# Mutating a nanobody against a bacterial copper-binding protein

The target is a copper-binding protein from Pseudomonadota, or possibly one domain of it.

Target sequence: MRLCHIAHAGLLTLMLPLSSLAAAHHGWSSYDARKTIEIEGSLKTLRWANPHGAATVRHDGRDWDVVLAPVARMEARGLTEAMMKPGGTVTLIGYPRTDGTAEMRIERVIVKGKAYELR

Starting nanobody: QVQLVESGGGSVQAGGSLRLSCVASGDTLSIKRYGWFRQAPGKEREGVAALNLKYDKTYYADSVKGRFTVSLDNAKNTVYLQMNSLKPEDTALYYCAADVFAFEDPGDPDLWHYWGQGTQVTVSA

Computed backbone of the complex, before any changes:
Amino acid sequence: MRLCHIAHAGLLTLMLPLSSLAAAHHGWSSYDARKTIEIEGSLKTLRWANPHGAATVRHDGRDWDVVLAPVARMEARGLTEAMMKPGGTVTLIGYPRTDGTAEMRIERVIVKGKAYELR
Amino acid sequence: QVQLVESGGGSVQAGGSLRLSCVASGDTLSIKRYGWFRQAPGKEREGVAALNLKYDKTYYADSVKGRFTVSLDNAKNTVYLQMNSLKPEDTALYYCAADVFAFEDPGDPDLWHYWGQGTQVTVSA
Repeated sequence: MRLCHIAHAGLLTLMLPLSSLAAAHHGWSSYDARKTIEIEGSLKTLRWANPHGAATVRHDGRDWDVVLAPVARMEARGLTEAMMKPGGTVTLIGYPRTDGTAEMRIERVIVKGKAYELR
Repeated sequence: QVQLVESGGGSVQAGGSLRLSCVASGDTLSIKRYGWFRQAPGKEREGVAALNLKYDKTYYADSVKGRFTVSLDNAKNTVYLQMNSLKPEDTALYYCAADVFAFEDPGDPDLWHYWGQGTQVTVSA
């Protein structure tokens, strides 16, 4: 676990040294495709826009950030913005980050009992 | 809505320093991260530095580590990029970015929603 502190009075931005080259590569921010998690709930926010959608959802006391698929892929698979808007229940199935933060990348969504594959 | 305005660009000789500023306005309380990107002619826009406010983390591209420092003044809604030991390879149009999602990957411009117009940095040999 890496801890960075921002102190209000000092404008202090960093207490820990920067991570090595491996932490700076795109792979450091990858998702654990060996694990899936399932979050059922109503989205708090939804960005239905290219290059891919984004959403937040409350789960287990945390706000999860979700990387959705490109809008064209979602619509081609029959998933619409109206189906995902806050007020209805959706099930999000996807891959958590390897570092344990509350972030997932979508694999599929279930809306009213129908699964939409988004890989 | 968020608006971002960069300033502080200019021309310096190699080895010099510049400090870029980015003033955020609008719905700034919703911002979860700030970033600096750059684009040299003929190249793709690349991530330079970022602050993730949800996780209290900073990120730097390998090419700028030890030379650049990102910081935030919350009272002024201003993010800074202090650039020291500048090299001709740092010549680029520098963009401020912000997002209301706290995605950890700082280097993918596709995961950033708000962008400034950019400020030019030119480093001569």

The site combines target strands, bearing Arg47, Ala54 to Thr56, Asp63, Asp65 to Val67 and Glu103, with loops that include Ser30, Pro51, His52, Arg97, Asp99 and Thr101. The binder approaches through its CDR2 and CDR3 loops. Numbering runs sequentially along each chain, without an antibody scheme.

All structures and outcomes here are computed, not measured. Each design is compared with the template, the best binder so far, and mutations always refer to the binder.

## Design 1: Pro106→Leu

Predicted binding after Pro106→Leu remains comparable. Neither side chain holds a steady target contact from this CDR3 position, although the pose shifts. The starting nanobody stays the template.

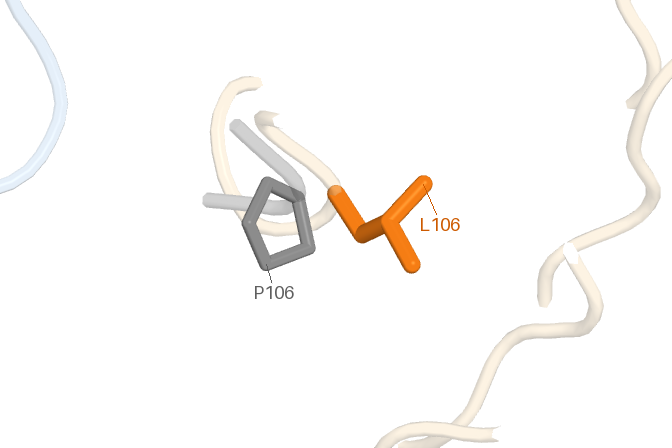
Pro106→Leu, with the old side chain gray and the new one orange; target residues, blue in these close-ups, are too distant to appear. Only one of the repeated predictions is pictured each time, with dashes for its possible hydrogen bonds; only those that persist from model to model count as bonds in the text.

## Design 2: Phe103→Gly and Glu104→Ile

This CDR3 pair is predicted to be strongly unfavorable for binding. In the template, Phe103 lies against target Ala54, Asp65, Val66, Val67 and Glu103. Glu104 forms a salt bridge with target Arg97, touches Thr101 and hydrogen-bonds through its backbone to Glu103. The variant cannot be placed reliably, and either mutation could be responsible.

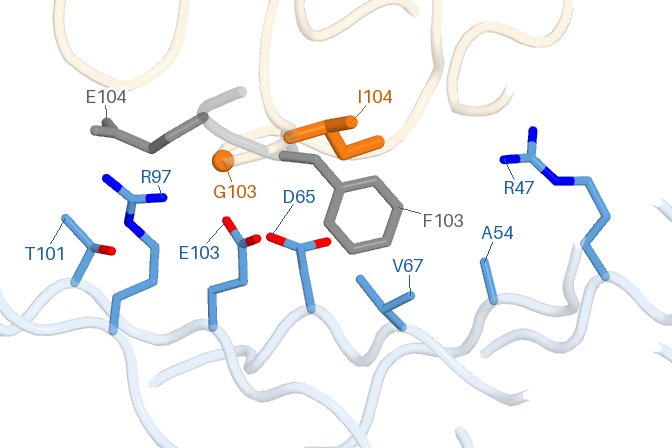
Phe103→Gly and Glu104→Ile overlaid on the earlier pose, near target Ala54, Val67, Arg97 and Glu103.

## Design 3: Phe103→Ala

If Phe103→Ala alone were made, binding would probably be severely compromised. No dependable pose emerges. A methyl group presumably cannot cover the largely nonpolar patch around target Ala54 and Val67 as the ring does.

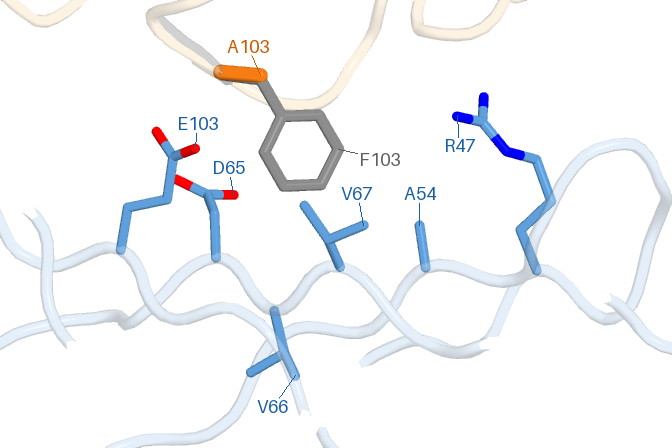
Phe103→Ala overlaid on the earlier pose, near target Ala54, Val66 and Val67.

## Design 4: Asp56→Met and Val100→Thr

I'd call this pair a predicted winner for binding. Position 56, in CDR2, has no steady contact before or after. In CDR3, Thr100 grazes target Arg47, where valine had no lasting contact, and the pose shifts. So faint a touch hardly explains the gain, but both mutations enter the template.

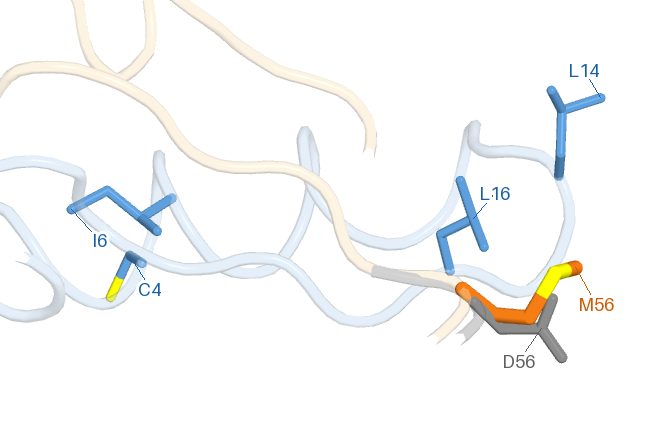
Asp56→Met, with target Cys4, Ile6, Leu14 and Leu16.

## Design 5: Phe103→Val

The Phe103→Val variant is expected to bind far less tightly than the template. Valine is hydrophobic, yet the binder finds no convincing placement. The patch around target Val67 seems to need a ring's reach and breadth too.

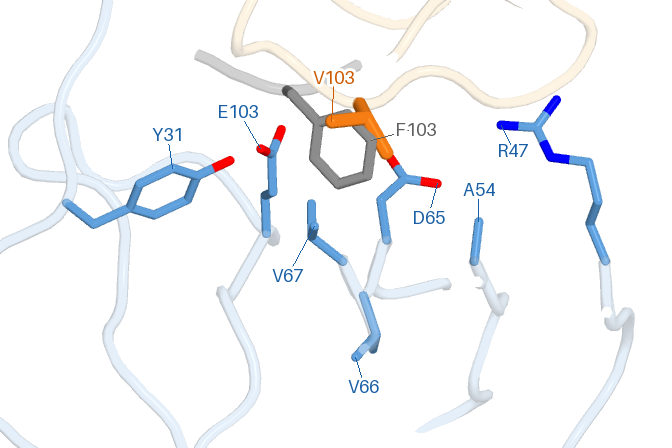
Phe103→Val, with target Ala54, Val66, Val67 and Glu103.

## Design 6: Asp99→Gln, Glu104→Asn and Gly107→Ser

Modelled binding deteriorates sharply after these CDR3 mutations. In the template, binder Asp99 pairs with target Arg47, Glu104 rests against target Arg97, and Gly107 brushes target His25. The new pose is uncertain. Losing the Arg47 salt bridge is a plausible cause, though it is not tested alone.

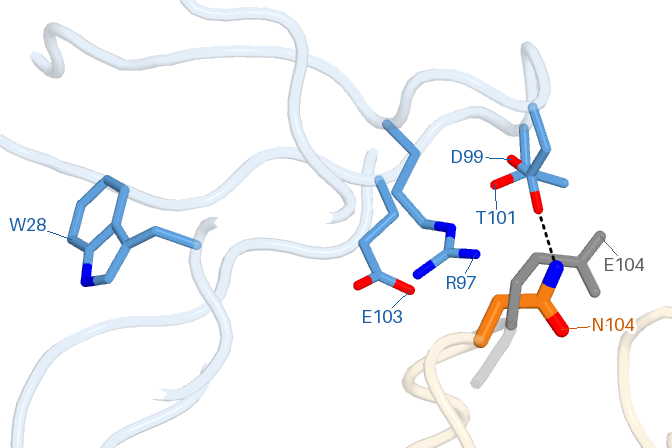
Glu104→Asn, with target Arg97, Asp99, Thr101 and Glu103.

## Design 7: Lys54→Arg

Lys54→Arg is predicted to be unfavorable for binding. This CDR2 lysine makes a salt bridge with target Asp65 and a hydrogen bond to the backbone of target Asp63. Arginine keeps only the bridge, in a shifted pose. Binder Ala102 gains a backbone hydrogen bond to Asp65, apparently too little to compensate. Geometry seems to matter here as well as charge.

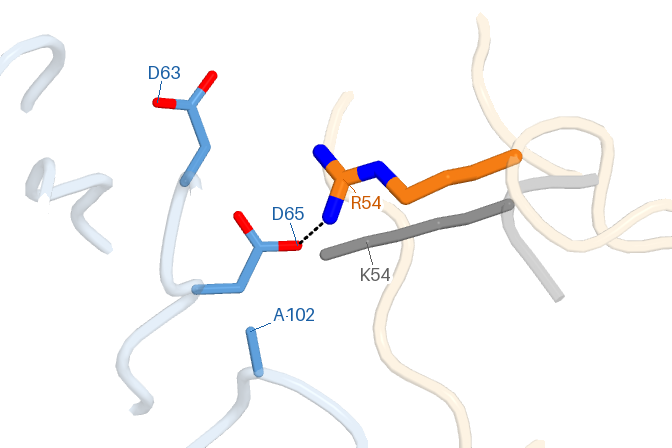
Lys54→Arg, with target Asp63, Asp65 and Ala102.

## Design 8: Lys57→Ser, Tyr59→Trp and Thr100→Asp

With these mutations, binding would probably be compromised. Asp100 gains a salt bridge with target Arg47, while position 57 stays out of contact. However, Trp59 loses the tyrosine's contact with target Trp28, and binder Leu111 leaves target Val67 as the pose shifts. The lost packing may outweigh the new charge pair.

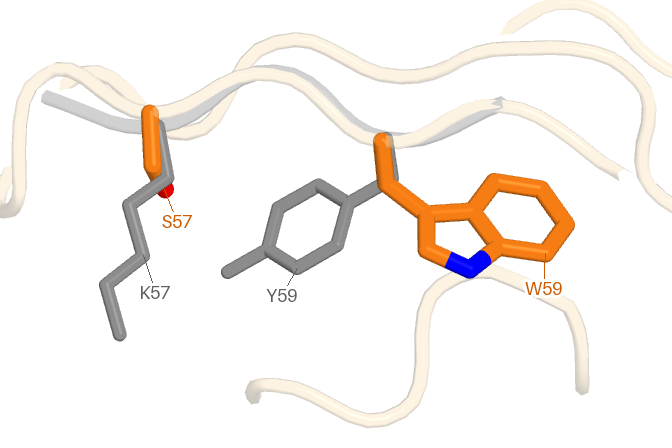
Tyr59→Trp and Lys57→Ser, with the old binder overlaid on the new pose and no target residue near enough to draw.

## Design 9: Lys57→Gly and Asp99→Ile

I'd call this pair a heavy loser for predicted binding. Lys57 has no steady contact to give up, but isoleucine cannot replace binder Asp99's salt bridge with target Arg47. The pose is unresolved, as in design 6. That casts suspicion on position 99, although glycine could also loosen CDR2.

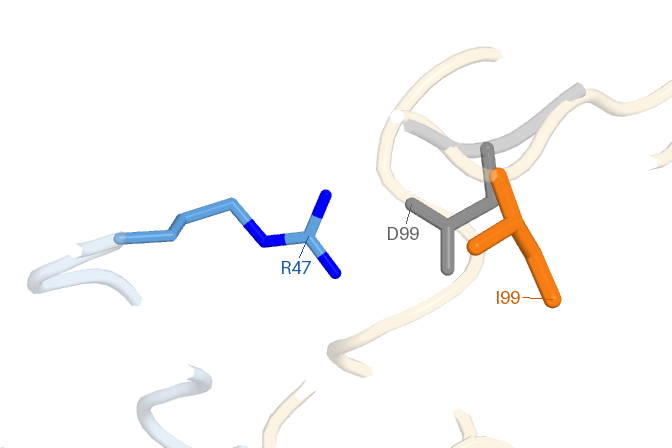
Asp99→Ile overlaid on the earlier pose, beside target Arg47.

## Design 10: Pro106→Tyr

The Pro106→Tyr variant is computed to bind less tightly than the template. Unlike proline, tyrosine skims target Gly27 and Trp28, and the pose shifts. Since leucine was tolerated, the bulkier ring may be a greater problem than the loss of proline.

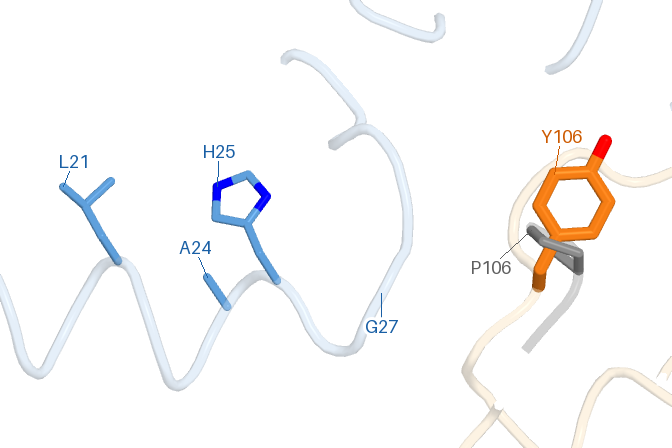
Pro106→Tyr, with target Leu21, Ala24, His25 and Gly27.

## Design 11: Phe103→Arg

Predicted binding deteriorates drastically after Phe103→Arg. No trustworthy pose remains, even though the acidic target residues Asp65 and Glu103 border the ring's site. A long, charged side chain appears no better suited to this patch than the small nonpolar ones.

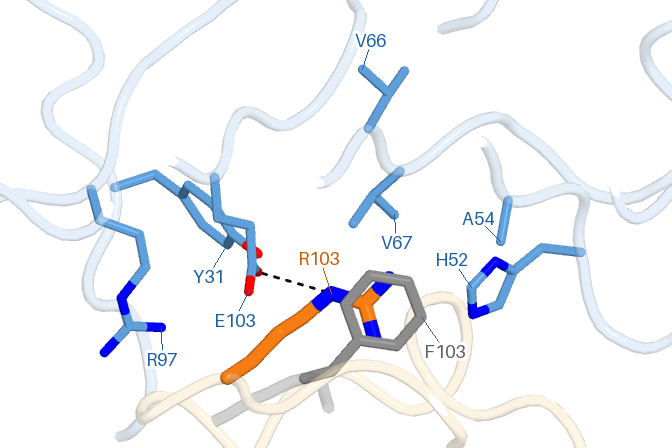
Phe103→Arg, with target Ala54, Val67, Arg97 and Glu103.

## Design 12: Leu51→Phe, Lys54→Arg and Tyr55→Phe

This CDR2 trio is predicted to be very unfavorable for binding. Leu51 makes no steady contact, Lys54 engages target Asp63 and Asp65, and Tyr55 leans on target Thr101. The variant has no reliable placement. Arg54 alone cost less, so the other mutations probably add to the damage.

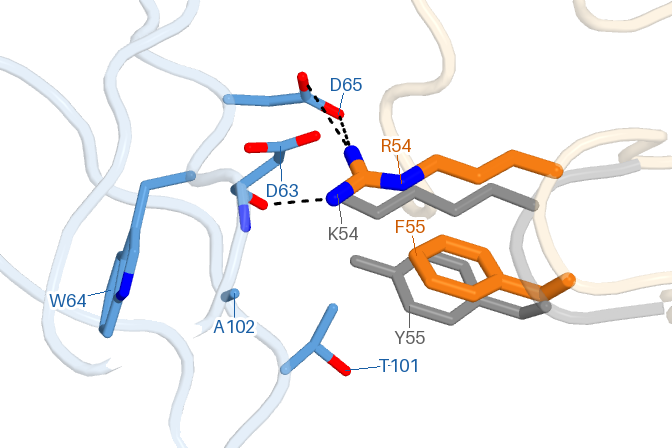
Lys54→Arg and Tyr55→Phe, with target Asp63, Asp65 and Thr101.

## Design 13: Tyr55→Val, Lys57→Leu and Thr58→Asp

If these CDR2 mutations were made, binding would probably suffer badly. The pose is again in doubt. Only Tyr55 has a steady contact in the template, with target Thr101. Valine may fall short of it, but a disturbed loop is also possible.

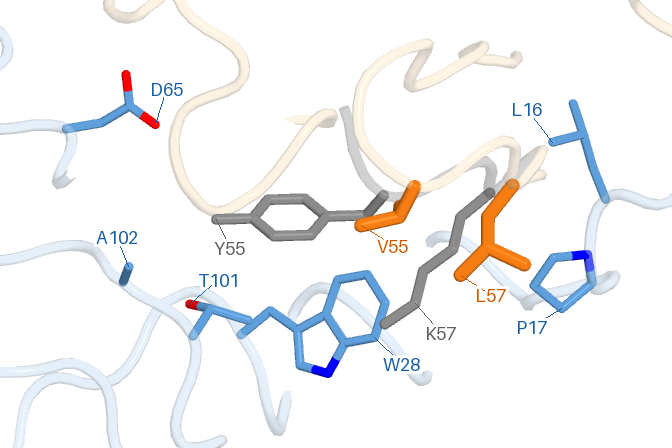
Tyr55→Val and Lys57→Leu overlaid on the earlier pose, near target Trp28, Asp65 and Thr101.

## Design 14: Lys57→Trp and His113→Trp

I'd expect this pair to be a big loser for binding. His113, in CDR3, sits against target Arg47, while Lys57 has no lasting contact. No credible pose results. Tryptophan might crowd Arg47, but position 57 cannot be excluded.

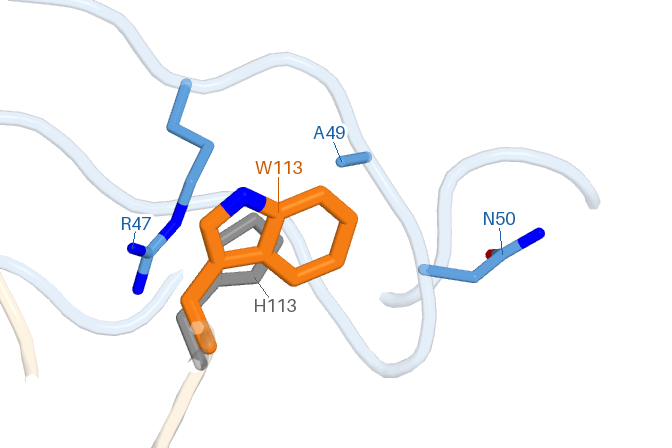
His113→Trp, with target Arg47, Ala49 and Asn50.

## Design 15: Met56→Asp, Glu104→Met and Pro106→Leu

This variant is predicted to bind more tightly than the template. There, Glu104 touches target Arg97 without its original salt bridge and lies near target Asp99, a like charge. Methionine removes that repulsion, keeps the Arg97 contact and the backbone hydrogen bond to target Glu103, and also reaches target Thr101.

Positions 56 and 106 remain without steady contacts, and binder Tyr59 leaves target Trp28 as the pose shifts. Met104 is the likeliest contributor, though it is not isolated. All three mutations carry forward, restoring the original Asp56.

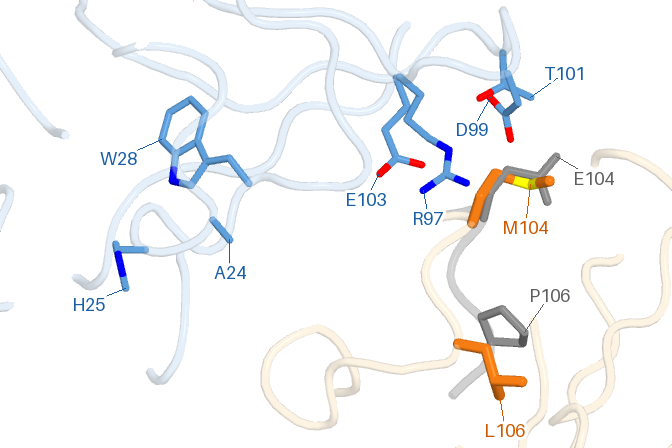
Glu104→Met and Pro106→Leu, with target His25, Trp28, Arg97, Asp99 and Thr101.

## Design 16: Trp112→Tyr

Modelled binding improves after Trp112→Tyr. Neither residue steadily touches the target, but binder Asp105 gains a hydrogen bond to target Ser30 and a salt bridge with target Arg97. The smaller ring may let CDR3 settle differently. Tyr112 joins the template.

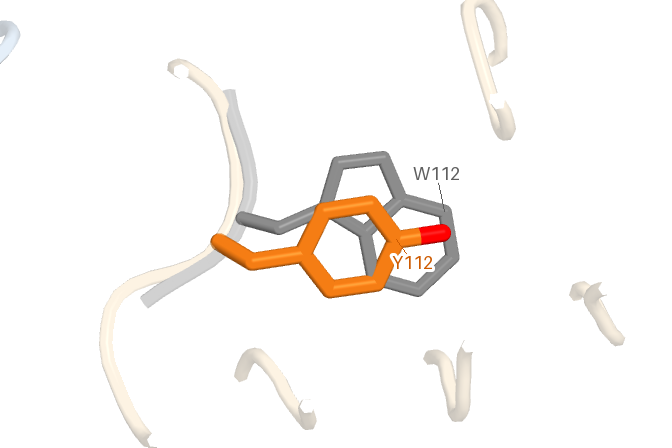
Trp112→Tyr, with no target residue close enough to show.

## Design 17: Phe101→Glu

Phe101→Glu is predicted to be highly unfavorable for binding. This CDR3 ring covers target Arg47, Ala54, Ala55 and Thr56, whereas glutamate reaches only Arg47 and Ala54 and forms no salt bridge. Binder Lys54, Phe103 and Leu111 also lose contacts with target Asp63, Asp65 and Val67, respectively. New hydrogen bonds from binder Thr100 and His113 apparently cannot replace the broad aromatic packing.

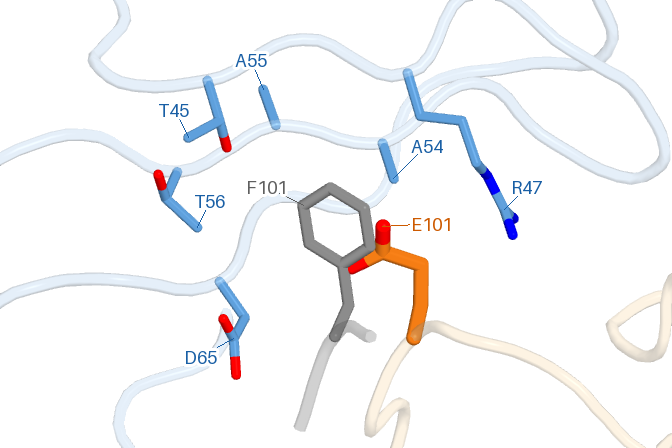
Phe101→Glu, with target Arg47, Ala54, Ala55 and Thr56.

## Design 18: Thr100→Lys

If Thr100→Lys were made, binding would probably be little changed. Lysine, like threonine, only grazes target Arg47, which may be why its positive charge is tolerated. Binder Ala102 gains a backbone hydrogen bond to target Asp65, while Leu111 loses target Val67. The template keeps Thr100.

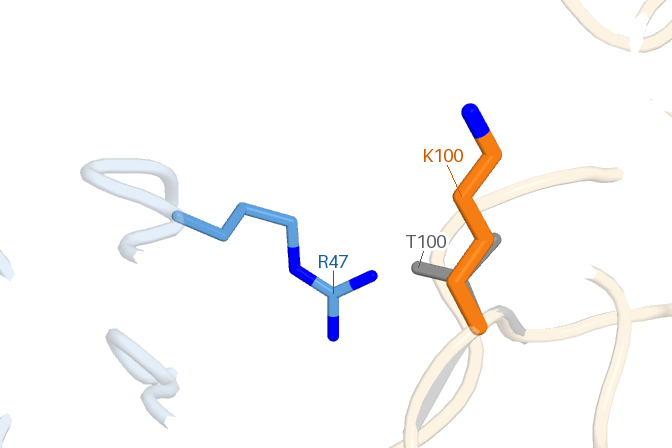
Thr100→Lys, beside target Arg47.

## What the target wants from a binder

The best overall is design 16, which carries Val100→Thr, Glu104→Met, Pro106→Leu and Trp112→Tyr. Its predicted binding is far better than the starting nanobody's, and its interface is modelled with confidence.

Final sequence: QVQLVESGGGSVQAGGSLRLSCVASGDTLSIKRYGWFRQAPGKEREGVAALNLKYDKTYYADSVKGRFTVSLDNAKNTVYLQMNSLKPEDTALYYCAADTFAFMDLGDPDLYHYWGQGTQVTVSA

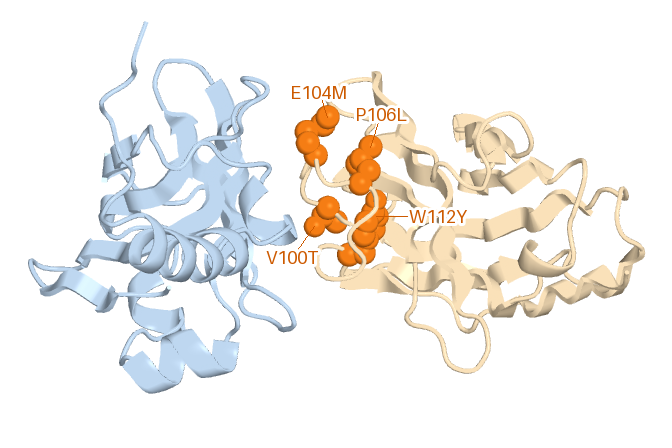
The final complex, with the target pale blue, the binder pale orange and side chains that differ from the start as orange spheres.

The predictions favor phenylalanine at binder positions 101 and 103, spread over the target strands around Ala54, Thr56 and Val67. Around these rings, they favor Lys54 against target Asp63 and Asp65, and Asp105 against target Ser30 and Arg97, apparently helped indirectly by Tyr112. Uncharged Met104 seems to suit the spot beside target Asp99.

Binder Asp99 and His113 at target Arg47, and Tyr55 at target Thr101, look worth keeping, although each was changed only alongside other residues. Binder Asp110 on target Pro51 and Leu111 on target Val67 complete the interface but were never mutated. Position 100 appears more forgiving.

The predictions argue against small or charged replacements for Phe103, glutamate at 101, arginine at 54 and tyrosine at 106, and against giving up existing packing for an extra polar contact.